Student: The target is a 3'-5' exoribonuclease from Massilia, possibly a single domain of it: MNLVFLDTEFTNFNNPELISIGLASSDSANFYAEVDYVASSCSEFVHKVVVPLLSCNSQISTEHLRDKILRWFDSIRGTSPIVICYDSDYDRILFLRLFDNNLPNFLILRSIGYRHINGVKRADFYLSNNLDEHHALNDAMALRYAFRGWTRTVR

The starting minibinder is: MRDDDDFEDDDYTPEQRESVREALVERIREKRAGGLTDEEGYRSHISSFTGPGLKAFAESAFDEAMA

All the complexes here are computed models, so the binding outcomes are predictions rather than measurements.

Is changing the binder's arginine 17 to lysine, leucine 24 to alanine and lysine 31 to methionine an upgrade or a downgrade?

Tutor: A predicted downgrade. All three sit in the first helix, but neither version settles reliably on the target, so contacts cannot explain it. The starting design remains our reference, the best so far.

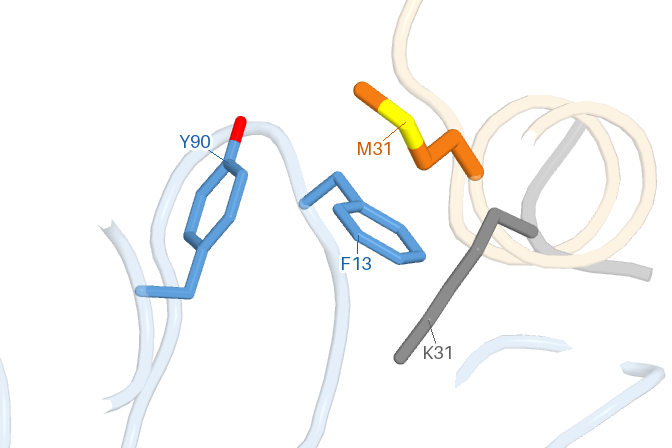
Lysine 31 to methionine near target Phe13 and Tyr90, overlaid with the old side chain gray, the new orange and target residues blue. Here and below, any dashes link polar atoms that lie close in one sampled model; a bond that most other predictions lack is treated as absent in the text.

Student: How would you classify arginine 27 to tyrosine: enhancing, neutral or detrimental?

Tutor: Detrimental to predicted affinity. An aromatic ring replaces a positive charge in the first helix, but with both placements uncertain, the cause is unclear.

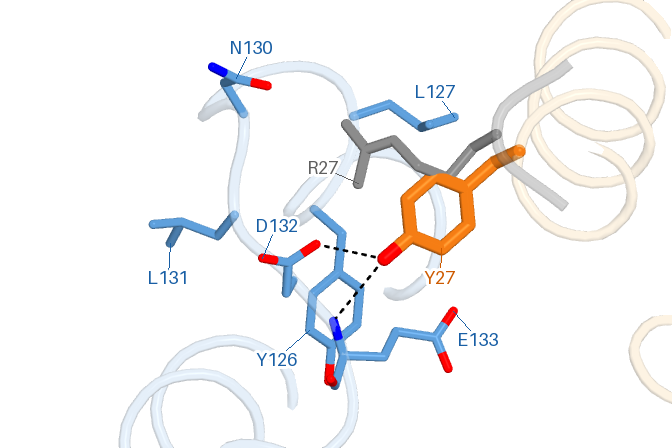
Arginine 27 to tyrosine near target Tyr126, Leu127 and Asn130.

Student: How do aspartate 9 to asparagine, valine 20 to alanine and lysine 31 to tryptophan alter recognition?

Tutor: Predicted recognition worsens. The opening loop loses a charge, while the first helix gets one smaller and one bulkier side chain. There is still no dependable interface to interpret.

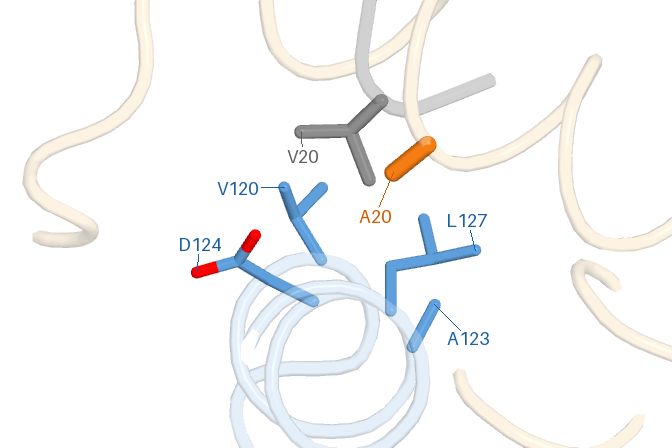
Valine 20 to alanine near target Val120, Ala123 and Asp124.

Student: Say we change valine 20 to lysine. Gain, loss or no real change?

Tutor: A loss in predicted binding. A compact hydrophobic residue becomes long and charged, and the binder's position stays unresolved.

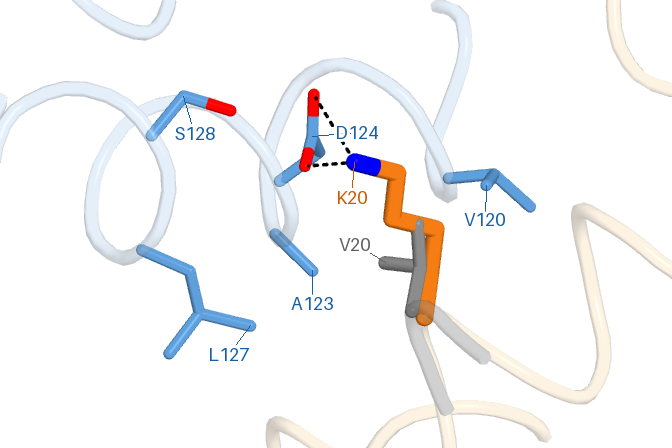
Valine 20 to lysine near target Val120, Asp124 and Leu127.

Student: Are aspartate 6 to asparagine, tyrosine 12 to leucine and proline 52 to arginine an upgrade or a downgrade?

Tutor: A downgrade, as modelled. The opening loop gives up a charge and an aromatic ring, and the third helix a rigid proline. No trustworthy contacts show which matters.

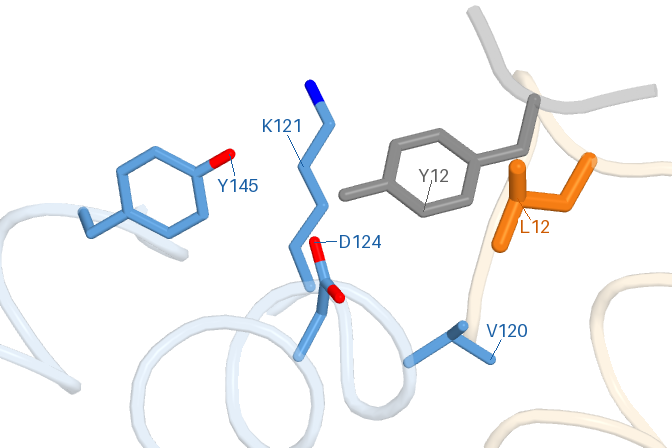
Tyrosine 12 to leucine near target Val120, Lys121 and Asp124.

Student: How would you classify aspartate 3 to tyrosine, leucine 24 to valine and glycine 51 to valine?

Tutor: Detrimental, in the prediction. Two loop residues grow and a first-helix residue shrinks, again without a credible docking arrangement to explain the result.

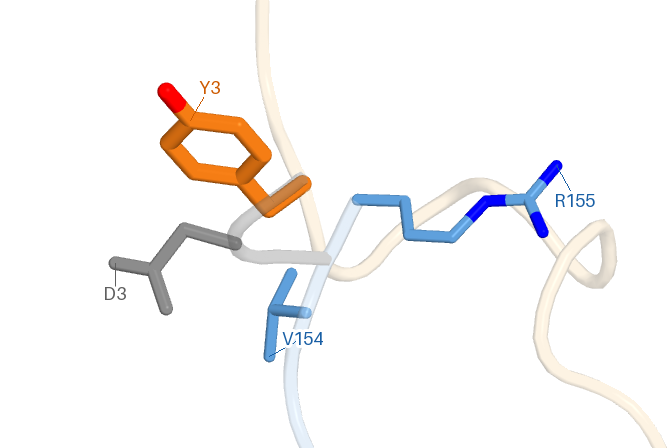
Aspartate 3 to tyrosine, overlaid near target Val154 and Arg155.

Student: What does alanine 23 to isoleucine do to recognition?

Tutor: It is predicted to worsen. The first helix gains hydrophobic bulk, but the fit remains too uncertain to say why that hurts.

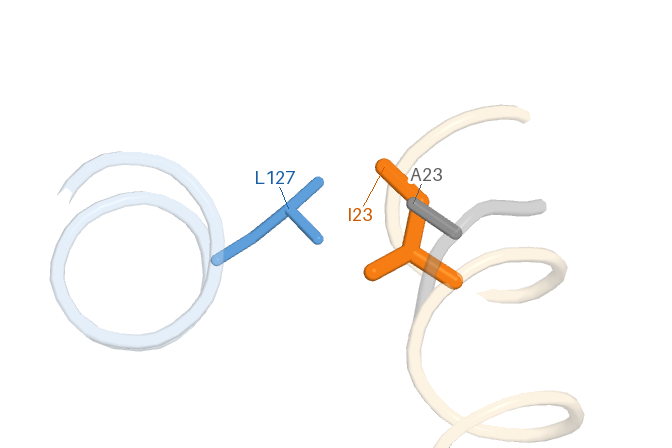
Alanine 23 to isoleucine near target Leu127.

Student: Suppose we change aspartate 11 to glutamate. Gain or loss?

Tutor: A predicted gain. The binder now takes a well-defined position, with Glu11 in its opening loop lying against target Lys121 and forming a salt bridge to it. The charge is unchanged, so the extra methylene probably supplies the reach this pairing needs. This candidate becomes the reference.

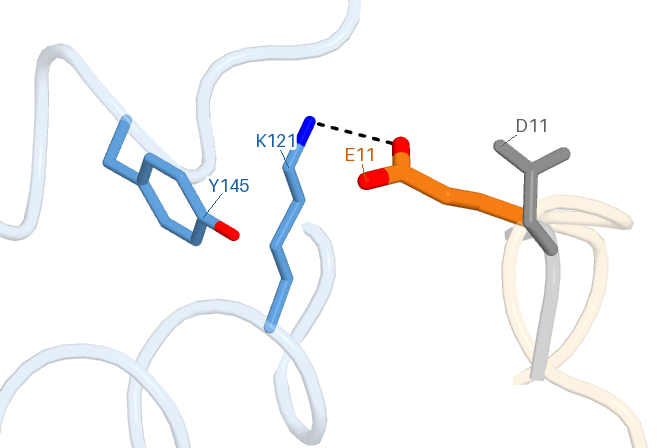
Aspartate 11 to glutamate near target Lys121 and Tyr145.

Student: Are phenylalanine 7 to leucine, arginine 17 to lysine and leucine 24 to phenylalanine an upgrade or a downgrade?

Tutor: A predicted upgrade. In the first helix, Leu24 only grazes target Leu127, whereas Phe24 rests against target Ala123, Leu127 and Glu133. Binder Lys17 keeps the arginine's contact with target Val120. In the loop, Phe7 also touches that valine, but Leu7 merely brushes target Arg152.

The binder shifts too. Its Val20, Tyr42 and Ser44 pick up target Ala123, Phe45 and Phe13, respectively, while its Asp6, Thr37 and Asp38 let go of target Arg148, Val49 and Lys48. The larger ring at 24 may cover the hydrophobic surface better, but no change is isolated. All three enter the reference.

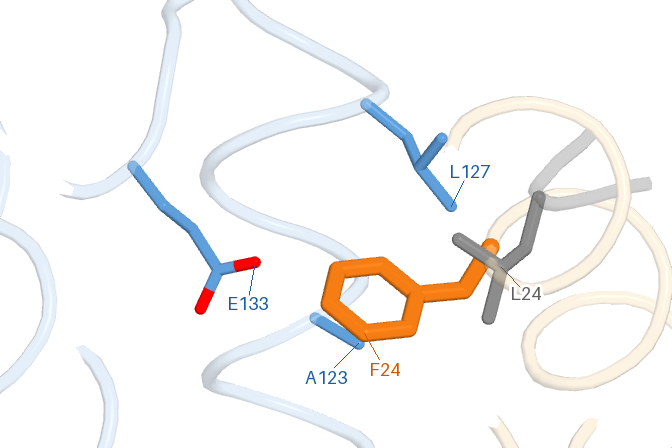
Leucine 24 to phenylalanine near target Ala123, Leu127 and Glu133.

Student: How would you classify arginine 43 to glutamine?

Tutor: Strongly detrimental to predicted affinity. Arg43, in the binder's second helix, has no consistent partner on the target, yet with glutamine the complex becomes uncertain. Direct contacts do not explain this.

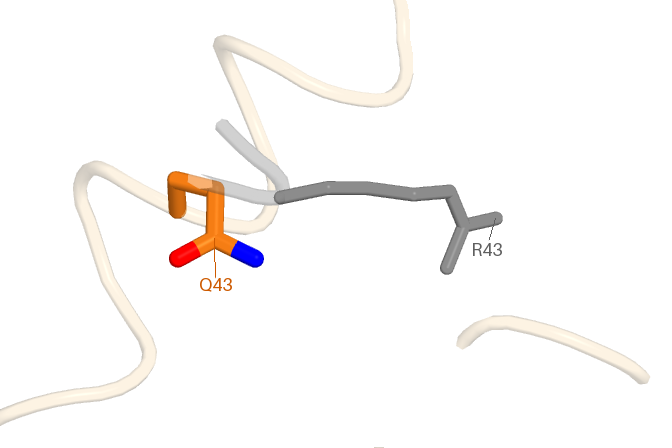
Arginine 43 to glutamine, overlaid with no target residue close enough to draw.

Student: How does arginine 27 to serine alter recognition?

Tutor: Predicted recognition worsens sharply. Binder Arg27 lies along target Leu127 and hydrogen-bonds to target Asn130 and the backbone of Tyr126 and Leu131. With serine, no reliable placement remains. It is probably too short to reach these partners, and lacks arginine's spread of hydrogen-bond donors.

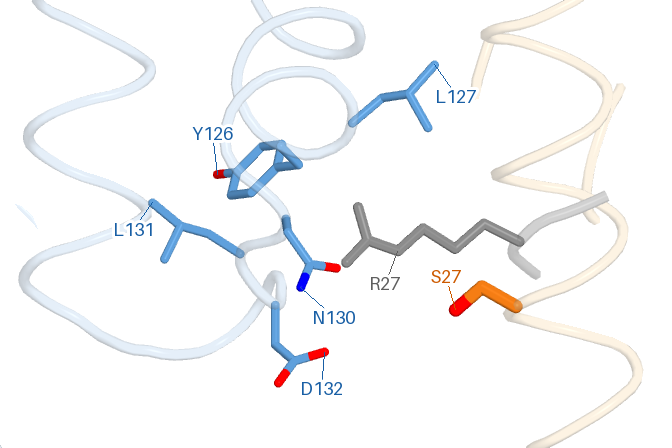
Arginine 27 to serine near target Tyr126, Leu127, Asn130 and Leu131.

Student: Say we combine arginine 43 to glutamine, phenylalanine 49 to tyrosine and threonine 50 to tyrosine. Gain or loss?

Tutor: A large predicted loss. In the loop after the second helix, binder Phe49 skims target Asp87 and Arg122, while Thr50 nestles against target Asp87 and Ser88, hydrogen-bonding to the Asp87 backbone. The candidate loses its defined position. Gln43 does that alone, so we cannot blame either tyrosine.

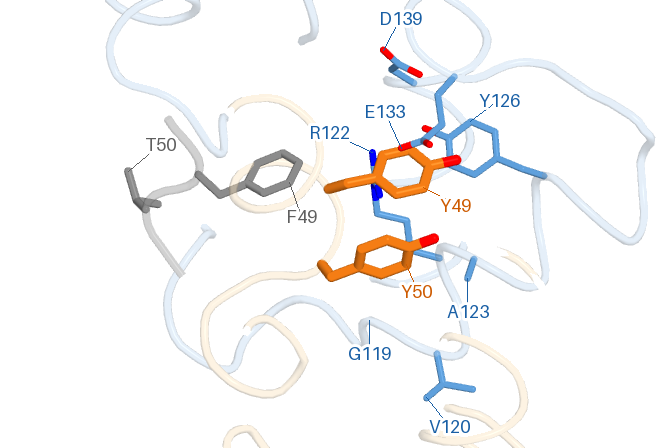
Phenylalanine 49 and threonine 50 to tyrosine, overlaid near target Arg122, Tyr126 and Glu133.

Student: Are threonine 50 to tyrosine, leucine 54 to glutamine and phenylalanine 57 to tryptophan an upgrade or a downgrade?

Tutor: A steep downgrade in predicted binding. In the reference's third helix, Leu54 touches target Arg122, and Phe57 covers target Gly119, Val120 and Ala123. The candidate has no dependable fit. Tyrosine may be too bulky for Thr50's snug loop position, but the three effects are inseparable here.

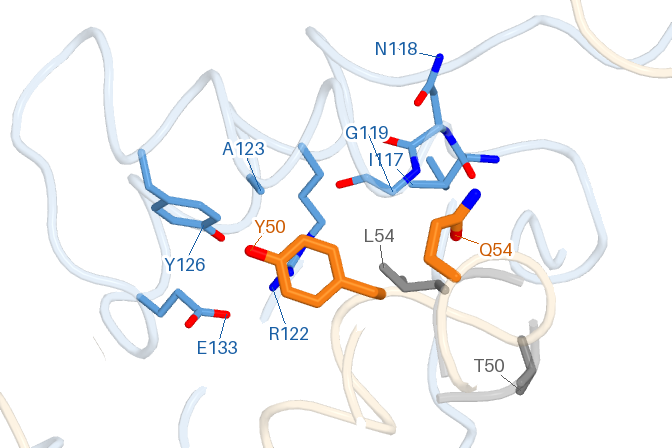
Threonine 50 to tyrosine and leucine 54 to glutamine, overlaid near target Gly119, Arg122 and Ala123.

Student: How would you classify aspartate 9 to alanine, glutamate 11 to aspartate and valine 20 to glutamine?

Tutor: Highly detrimental, as computed, and the docking becomes uncertain. Binder Asp9 only brushes target Asn118 and Arg148, but Val20 sits against target Val120, Ala123 and Asp124, a partly hydrophobic spot that may disfavor glutamine. Shortening Glu11 also reverses the change that brought the salt bridge to target Lys121, making it a natural suspect.

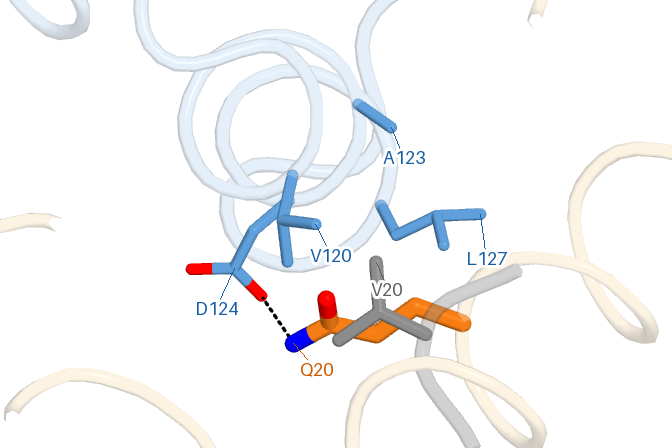
Valine 20 to glutamine near target Val120, Ala123 and Asp124.

Student: How do aspartate 5 to glutamine, arginine 27 to isoleucine and phenylalanine 57 to methionine affect recognition?

Tutor: It worsens greatly in the prediction, leaving no settled complex. Binder Asp5 has a backbone hydrogen bond with target Arg152, which glutamine could in principle keep. Methionine removes the ring beside target Val120, and isoleucine cannot make Arg27's side-chain hydrogen bonds. The latter fits the serine result, though any of the changes could contribute.

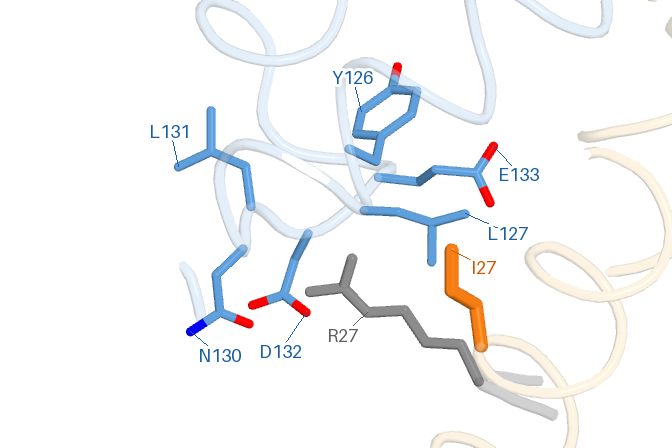
Arginine 27 to isoleucine, overlaid near target Tyr126, Leu127, Asn130 and Leu131.

Student: Suppose we change aspartate 6 to glutamate, tyrosine 12 to glutamine and alanine 23 to isoleucine. Gain or loss?

Tutor: A heavy predicted loss, with no clear placement. Binder Asp6 hardly meets target Arg152, but Tyr12 lies across target Val120, Lys121 and Asp124 and hydrogen-bonds to that aspartate. Glutamine lacks its broad ring, and isoleucine may crowd target Leu127 where Ala23 fits. Neither explanation is tested separately on this reference.

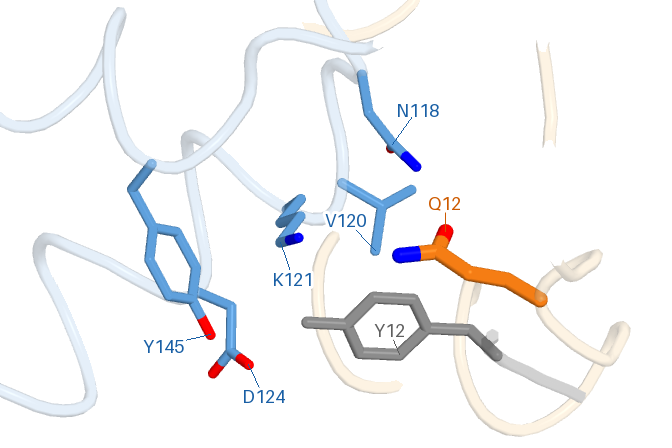
Tyrosine 12 to glutamine, overlaid near target Val120, Lys121 and Asp124.

Student: Is aspartate 10 to arginine an upgrade or a downgrade?

Tutor: A major predicted downgrade. Binder Asp10 makes no lasting target contact, yet arginine unsettles the complex. Contacts give no answer, though reversing a charge might disturb this acidic loop's attraction to basic target residues.

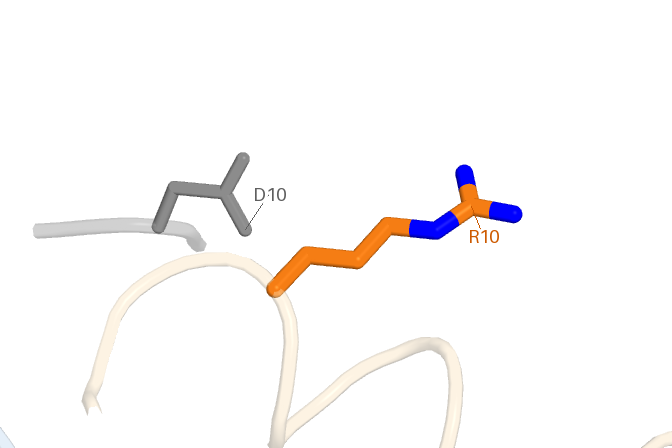
Aspartate 10 to arginine, with no target residue close enough to draw.

Student: How would you classify serine 44 to alanine, leucine 54 to glutamine and phenylalanine 57 to tryptophan?

Tutor: Strongly enhancing for predicted affinity, and all three join the reference. In the second helix, Ala44 trades serine's contact with target Phe13 for Phe45 and a backbone hydrogen bond to target His134. Where Leu54 touches target Arg122, Gln54 lies against target Gly119 and hydrogen-bonds to the backbone of Tyr114, Ile117 and Gly119. Its amide can both donate and accept, which likely suits exposed backbone. Binder Trp57 keeps target Val120 and Ala123, but not Gly119.

As the binder moves, its Asp6 gains target Tyr114 and Arg148, and its Gly35 gains target Lys48. Its Val20 and Phe24 leave target Ala123, and Phe24 also leaves Glu133.

Gln54 and Trp57 fare badly alongside Tyr50, so either that tyrosine is harmful or the pair needs Ala44.

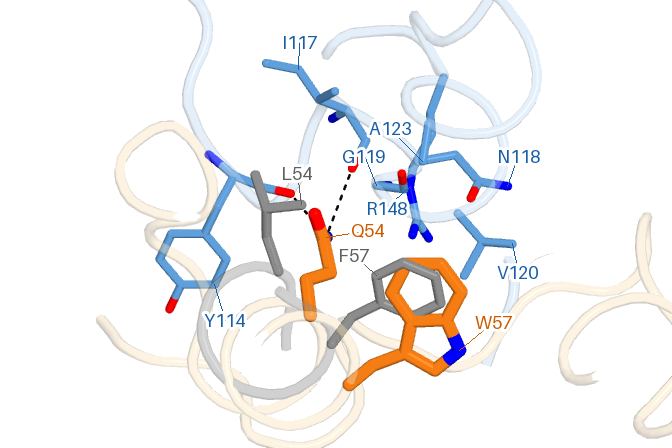
Leucine 54 to glutamine and phenylalanine 57 to tryptophan, overlaid near target Tyr114, Ile117, Gly119 and Val120.

Student: Which design is best overall?

Tutor: This last one, predicted to bind far better than the start, with a confidently modelled interface: MRDDDDLEDDEYTPEQKESVREAFVERIREKRAGGLTDEEGYRAHISSFTGPGQKAWAESAFDEAMA

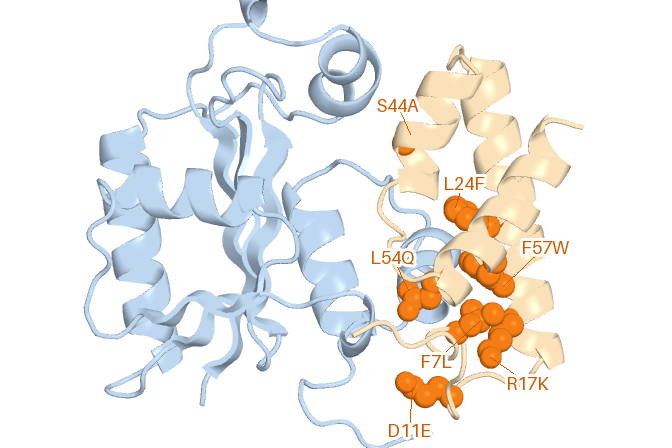
The final complex, with the target pale blue, the binder pale orange and side chains that differ from the start as orange spheres.

Student: What does this target want from a binder?

Tutor: The predictions favor covering target Val120, Ala123 and Leu127 with nonpolar surface: aromatic rings at binder positions 12 and 57, and compact Val20 and Ala23. Around that patch, they favor polar side chains with enough reach: Glu11 for target Lys121, Tyr12's hydroxyl for target Asp124, and Arg27 and Gln54 for the target's backbone. Binder Arg43 and Ala44 finish against target Phe45, while binder Lys31 and Glu40 form salt bridges with target Asp132 and Lys48.

The clearest evidence comes from single changes, which argue against shortening Glu11, replacing Arg27 or Arg43, or making position 10 positive. Extra bulk at 23 or 50 and polar residues at 20 also look unfavorable, with less certainty.